The target is a DUF3806 domain-containing protein.

Target sequence: MQLGLLLVATLFSSAAQAQESVFTTLSPEELAEYQFDDSEIPFEVSDINLGQRAIMERQRRQIRDLMQRHFGSDRLRGDDADLVRFQQLIDDQRIRSSDVSTWQALGIAFGDLLVARHGLQWVVYEDEYGASKALRWRQTDNFVFPVTLFSKRVQFEEAIDVVNLYAELSQTITAFKARPEPLQMP

Starting minibinder sequence: MSELRRKLEEVKNFLIEELGLSEEEAEAFVEAVVKVYKKYYPQNKRAAIRMVKAVKELYAEKIKKVLGDEEALRALEIIDEAYERLLKALSKNQ

Predicted complex (target, then binder):
């Protein structure tokens, strides 16, 4: 069927239009013409349990230890100065690309800045693809996912600009806060 | 290399073997899905998944228009499997 499907399409068409490969990428026009479904993906939220908190504390210690080794100080200020130091760790190649665990620990430390700045809550978010730690705005259905932020960019072989990523996520979070659906408003 | 790149390569090979795609066609297919996913993640994982599923539906309609509904059945099964493997790989917590 596989080779036969391609060959059959070629053999049945005497005109080039019918022989166009259907497996090419979609054009911007094709994407714009379709109305995408906005239906919600099913998910569940739960609290961070004791074991998960212990793992997160180990990840936080891991980053503080890395900071101590590289800068001579393990202090995280909880402000934009931390972003600069995170960028320096990345630029100085202090985390190997294969070290997913340490990239995720950096995601926890980065997420802690978002908590401090924006008042988000760490939760466990689970959908059909698995469970992950996420940052939630109050009790809304609004989340950001900082834990794999860096590890995924490394896996995609993309440059990491920590300040820009922080700005983009902050912008997203500000939009969450502007939404008019807080059923639990006092 | 990375576990994610290995999984993407597996999907590319699956498409070549099952649909008879060229290397270039399979690469473009996988890259298009990844590009859509990355546009929304990590800001909105749910939107990323939703948009990839929407792109799958778009491809399905395109294939049906070219091949007809009956001729498309086998190809659509293979495409559904490819998309599910891609979504699982992209959405894995690592």
């Amino acid at each position: 069927m596989q080779l036969g499907l391609l060959l059959v399409a070629t053999l049945f068409s005497s005109a080039a239009q019918a022989q166009e490969s259907v497996f090419t990428t979609l054009s911007p026009e094709e994407l714009a013409e379709y109305q995408f479904d906005d239906s919600e993906i099913p998910f569940e939220v739960s609290d961070i349990n004791l074991g998960q908190r212990a793992i997160m504390e180990r990840q936080r210690r891991q980053i503080r230890d890395l900071m101590q080794r590289h800068f001579g100080s393990d202090r995280l200020r909880g402000d934009d100065a931390d972003l600069v130091r995170f960028q320096q760790l990345i630029d100085d190649q202090r985390i190997r690309s294969s070290d997913v665990s340490t990239w995720q620990a950096l995601g926890i430390a980065f997420g802690d800045l978002l908590v401090a700045r924006h008042g988000l809550q760490w939760v466990v978010y689970e959908d059909e693809y698995g469970a992950s730690k996420a940052l939630r705005w109050r009790q809304t259905d609004n989340f950001v996912f900082p834990v794999t932020l860096f590890s995924k960019r490394v896996q995609f072989e993309e440059a990491i600009d920590v300040v820009n990523l922080y700005a983009e996520l902050s912008q997203t979070i500000t939009a969450f806060k502007a939404r008019p659906e807080p059923l639990q408003m006092p | 290399m990375s576990e994610l790149r290995r999984k993407l390569e597996e999907v590319k090979n699956f498409l070549i073997e099952e649909l008879g795609l060229s290397e270039e066609e399979a690469e473009a297919f996988v890259e298009a899905v990844v590009k859509v996913y990355k546009k929304y993640y990590p800001q909105n994982k749910r939107a990323a998944i939703r948009m990839v599923k929407a792109v799958k539906e778009l491809y399905a309609e395109k294939i049906k228009k070219v091949l007809g509904d009956e001729e498309a059945l086998r190809a659509l099964e293979i495409i559904d499997e490819a998309y599910e493997r891609l979504l699982k790989a992209l959405s894995k917590n690592q």

All structures and outcomes here are computed predictions, plausible but untested by experiment.

What does R50Q+Y59F do to the starting design? On binder helix 3, R50 forms a salt bridge with target D38, while Y59 only grazes target V22.

Prediction: The pair is predicted to be harmless but brings no gain, so the starting design stays. Q50 rests against target F36 and I41, and F59 makes no lasting contact. The salt bridge appears dispensable, perhaps because the new packing compensates.

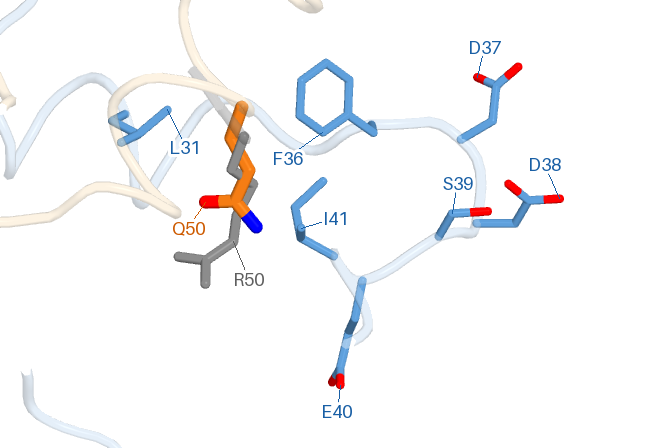
R50Q near target F36, D38 and I41, with the old side chain gray, the new one orange and target residues blue. Dashes in these pictures mark polar contacts in a single prediction; a bond that most other predictions lack is treated as absent in the text.

How does E25Q+R46H+E57K fare? Binder E25 and E57 have no steady partners, while R46, on helix 3, lies against target I41, F43 and Y125 and hydrogen-bonds to the D141 backbone.

Prediction: Predicted affinity decreases, and the candidate is dropped. H46 keeps the packing but bonds to target Y125 instead of D141. Q25 brushes target F23, and K57 meets target Y34. The lost backbone bond is a plausible cause, though the mutations are not separated here.

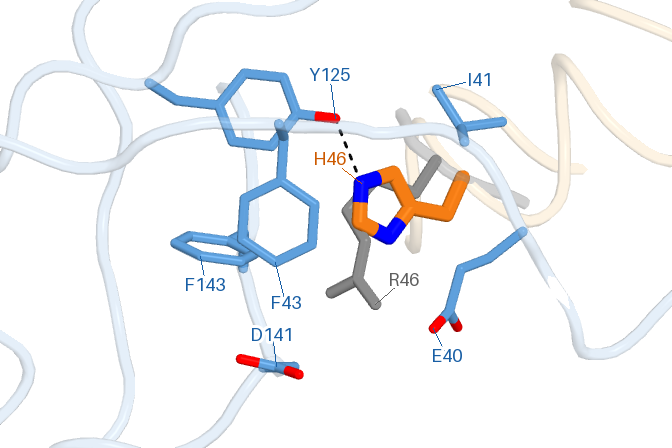
R46H among target I41, F43, Y125 and D141.

What follows from E18R+K45H+R50N? Binder E18, on helix 1, has no regular contact. K45, on helix 3, pairs with target D127 and leans on F145, while binder R50 pairs with target D38.

Prediction: This candidate is inferior by the score and is set aside. H45 touches target Y125 and F145 but offers D127 only a hydrogen bond. N50 meets target F36 and I41, and R18 stays free. Binder K53 also loses its salt bridge to target E128, so reduced charge pairing may be responsible.

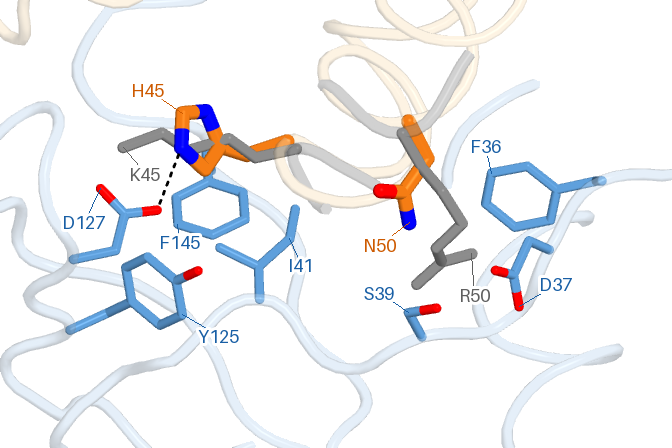
K45H+R50N with target F36, I41, Y125, D127 and F145.

What is the effect of Q43D+I49K? Binder loop residue Q43 sits against target L169 and T172, and I49, on binder helix 3, against target I41 and Y129.

Prediction: The pair is predicted to be very harmful and is discarded. No reliable binding arrangement emerges, so there are no new contacts to read. Both mutations bring charge to largely nonpolar surfaces, where shedding water is probably costly, and either could be to blame.

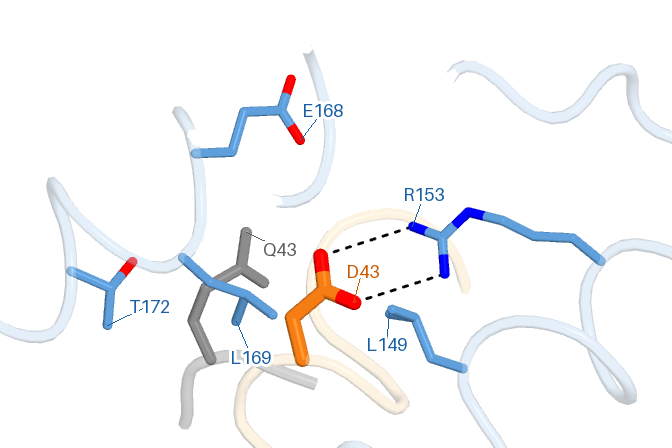
Q43D with target L149, E168, L169 and T172.

Does K53R matter? Binder K53, on helix 3, makes a salt bridge with target E128.

Prediction: Predicted affinity increases, and K53R is carried forward. R53 keeps the salt bridge and adds a hydrogen bond to target Y129, probably because its broad guanidinium group can serve both neighbors. Elsewhere, binder A75 picks up target V8.

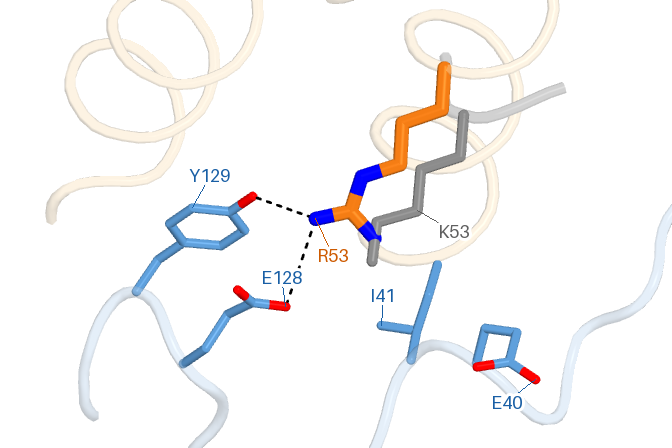
K53R beside target E128 and Y129.

What does E57K do by itself? Binder E57, on helix 3, has no persistent target contact.

Prediction: Predicted affinity is essentially unchanged, and the mutation is not kept. K57 forms a salt bridge with target D37, but the binder shifts, gaining contacts at target F23 and losing some at F12 and F145. These changes may cancel.

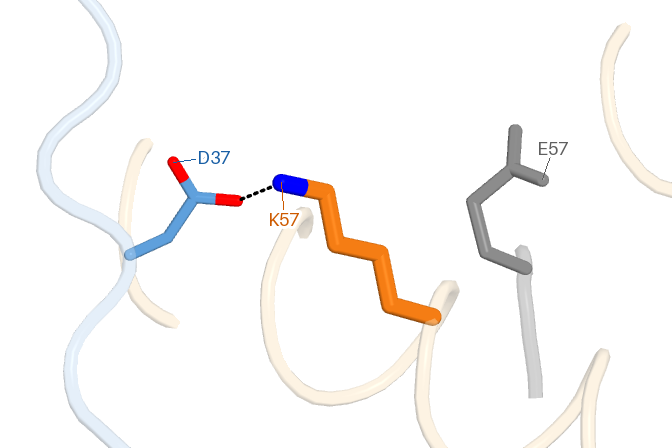
E57K with target D37.

And R46H alone? In the best design so far, binder R46 lies against target I41 and F43 and hydrogen-bonds to the D141 backbone.

Prediction: The candidate is far inferior by the score, so R46 stays. Histidine again preserves the packing and bonds to target Y125 in place of D141. With the mutation isolated, the inference is firmer that arginine's reach to that backbone, or its charge, matters.

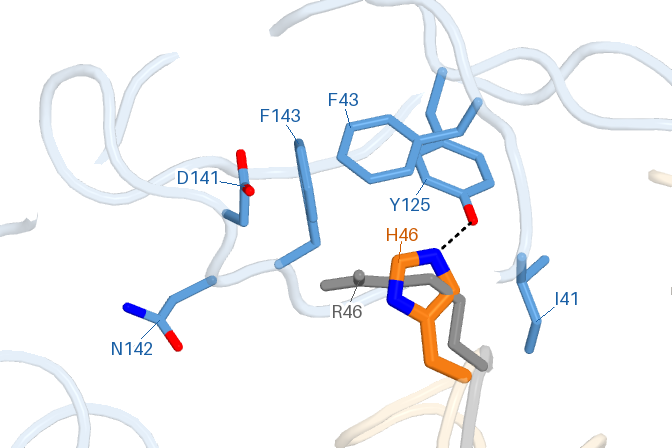
R46H near target I41, F43, Y125 and D141.

How does L21K+K45F+S91N compare? Binder loop residue L21 touches target F12, K45 engages target D127 and F145, and S91, on helix 4, rests on target Y129.

Prediction: The combination is predicted to be harmful and is left behind. In a shifted pose, K21 meets target F23, and N91 only skims target Y129 and K152. F45 retains target F145 but cannot pair with D127, one possible cause among several.

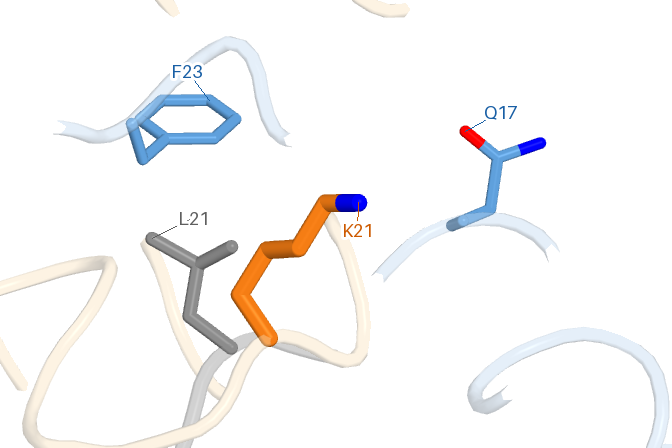
L21K near target Q17 and F23, with the old binder overlaid on the new pose.

What comes of A28T+V52A? Neither binder A28, on helix 2, nor V52, on helix 3, touches the target consistently.

Prediction: The pair is predicted to be helpful and joins K53R in the best design so far. T28 lies against target F23 and T24, while A52 has no partner. As the binder repositions, its L21 and F29 leave target F12, its L21 and E25 reach target F23, and its S2 bonds to the backbone of target Q155. Threonine's added surface or altered packing around the smaller alanine could explain the gain.

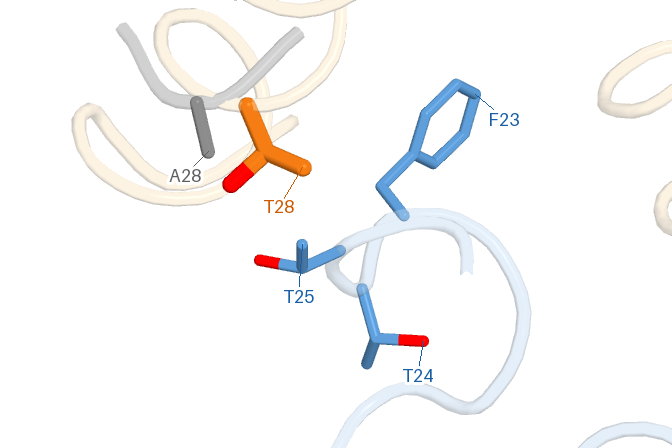
A28T beside target F23, T24 and T25, with the old binder overlaid on the new pose.

What happens with P42A+Y59R+N93H? Binder loop residue P42 contacts target F145 and L149 and shares a backbone hydrogen bond with F145. Binder Y59 now covers target V22, F23 and L26 and bonds to the T24 backbone. N93, in the binder's tail, touches target S132 and bonds to the A131 backbone.

Prediction: Predicted affinity decreases sharply, and none is kept. A42 loses the hold on target F145, and H93 makes only glancing contacts. R59 still touches target F23 and L26 and bonds to the F23 backbone. Losing proline's rigidity may loosen the loop, but the other mutations could contribute.

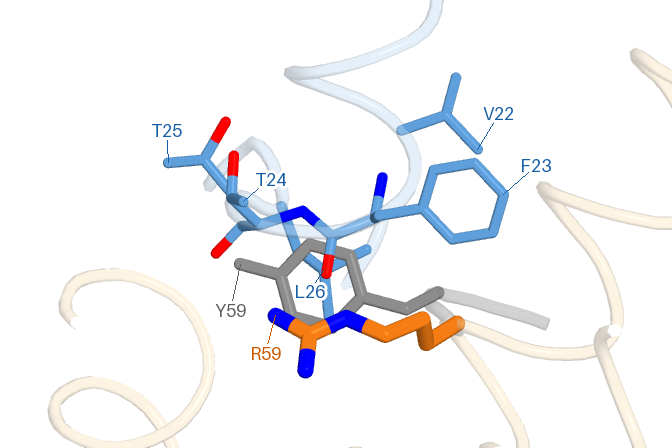
Y59R with target V22, F23, T24 and L26.

Where does K45D+I49E+I63L lead? On binder helix 3, K45 engages target D127 and F145, I49 touches target I41 and Y129, and I63 touches target V22 and F23.

Prediction: This candidate is markedly inferior by the score and is rejected. The pose changes, with D45 bonding to target T148, E49 scarcely reaching target Y129, and L63 keeping the same partners. The new negative charges are probably repelled by target D127 and E128.

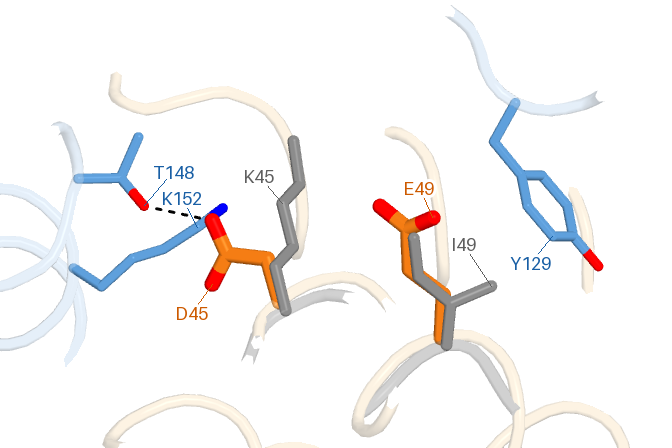
K45D+I49E with target Y129, T148 and K152, the old binder overlaid on the new pose.

What about E25W+F29L+Q94N? On binder helix 2, E25 and F29 both touch target F23, while terminal Q94 makes a backbone hydrogen bond with target S151.

Prediction: The candidate is level by the score and is not adopted. W25 and L29 both keep target F23, with W25 adding target Q19 and E20. N94 only brushes target Q104, A131 and S132. The F23 patch seems to accept varied side chains.

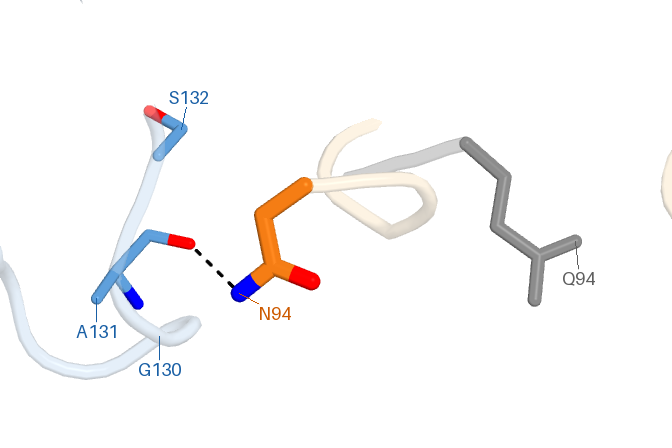
Q94N near target G130, A131 and S132, with the old binder overlaid on the new pose.

How does the design respond to E25Q+Y59W? Binder E25 touches target F23, and Y59 contacts target V22, F23 and L26 while bonding to the T24 backbone.

Prediction: The pair is predicted to be harmless, leaving the best design so far in place. Q25 stays on target F23, and W59 covers target F23 and L26 without the hydrogen bond. An aromatic face may be enough here.

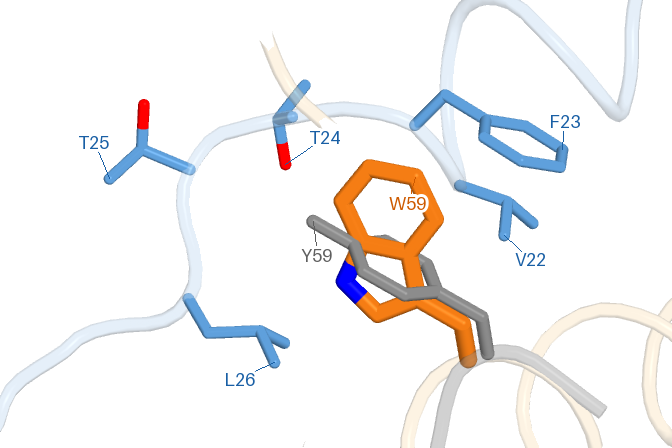
Y59W among target V22, F23, T24 and L26.

What does K45P do? Binder K45 forms a salt bridge with target D127 and lies along F145.

Prediction: Predicted affinity decreases, so lysine remains. P45 touches target F145 without the salt bridge, and the binder shifts, its S2 and V34 leaving target Q155 and F156. Proline may constrain the backbone, but every replacement tried here loses the D127 salt bridge, which points to the missing positive charge.

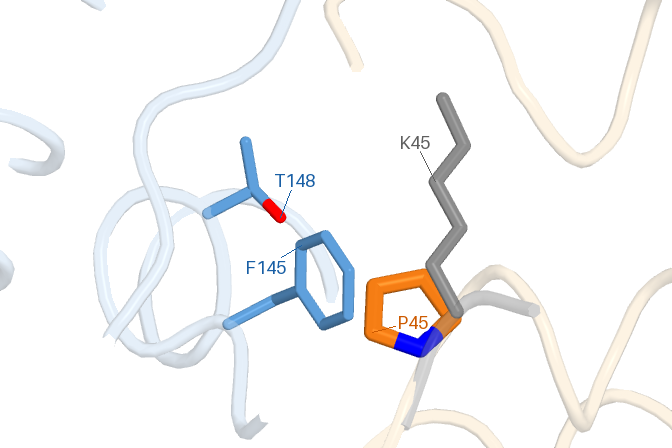
K45P beside target F145 and T148, with the old binder overlaid on the new pose.

Does L21T make a difference? Binder L21, in the loop between helices 1 and 2, rests on target F23.

Prediction: Predicted affinity holds about steady, and L21 is retained. T21 still touches target F23, which gains binder L19 and loses binder I79. The smaller side chain apparently supplies enough surface.

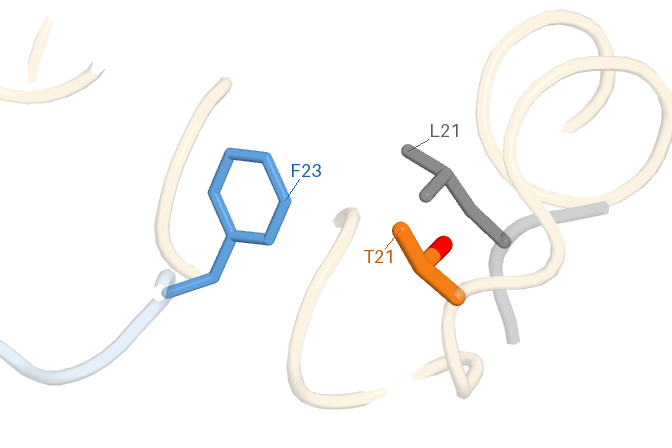
L21T next to target F23.

What results from F29Y+Q43Y+R50A? Binder F29 touches target F23, Q43 touches target L169 and T172, and R50 now lies against target I41.

Prediction: This candidate is superior by the score, and all three mutations are kept. Y29 stays on target F23, and A50 meets target F36. Y43 retains target L169 and T172 while adding packing and a hydrogen bond with E168. A ring tipped with a hydroxyl plausibly suits that mixed surface, though its contribution is not isolated.

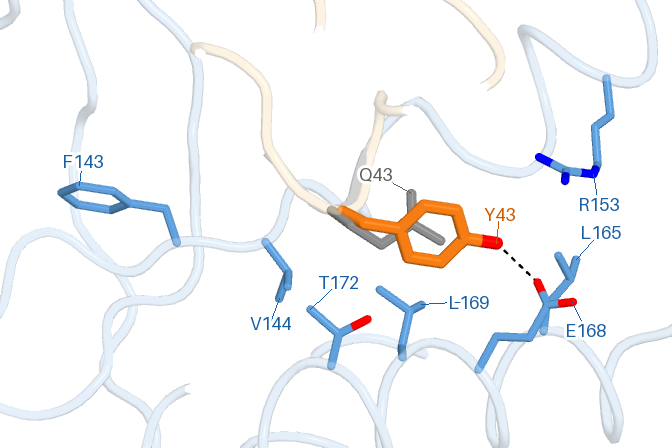
Q43Y with target L165, E168, L169 and T172.

The best design overall carries A28T+F29Y+Q43Y+R50A+V52A+K53R and is far superior to the start by the score, with a confidently predicted interface.

Final sequence: MSELRRKLEEVKNFLIEELGLSEEEAETYVEAVVKVYKKYYPYNKRAAIAMARAVKELYAEKIKKVLGDEEALRALEIIDEAYERLLKALSKNQ

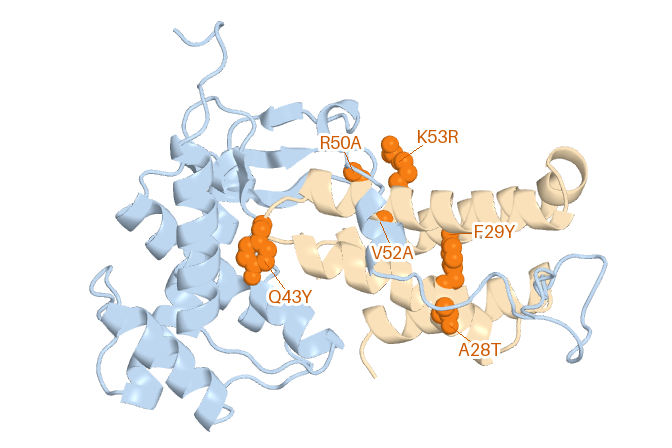
The final complex, with the target pale blue, the binder pale orange and side chains that differ from the start as orange spheres.

Against this target, the predictions favor a binder anchored by helix 3 and the loop before it. The clearest preferences are a positive K45 for target D127 and a long R46 reaching the backbone of target D141. Arginine is also preferred at binder position 53, although its contacts with target E128 and Y129 do not persist in the final model. Combined mutations suggest keeping P42 against target F145, tyrosine at 43 against target E168, L169 and T172, and a hydrophobic I49 against target I41 and Y129.

Around target F23, the predictions favor binder T28, tested only together with A52, and an aromatic residue at 59. Binder positions 21, 25 and 29 allow some variety, and position 50 needs no charge. They disfavor histidine at 46, removing the positive charge at 45, and combinations that put aspartate at 43 or either charge at 49.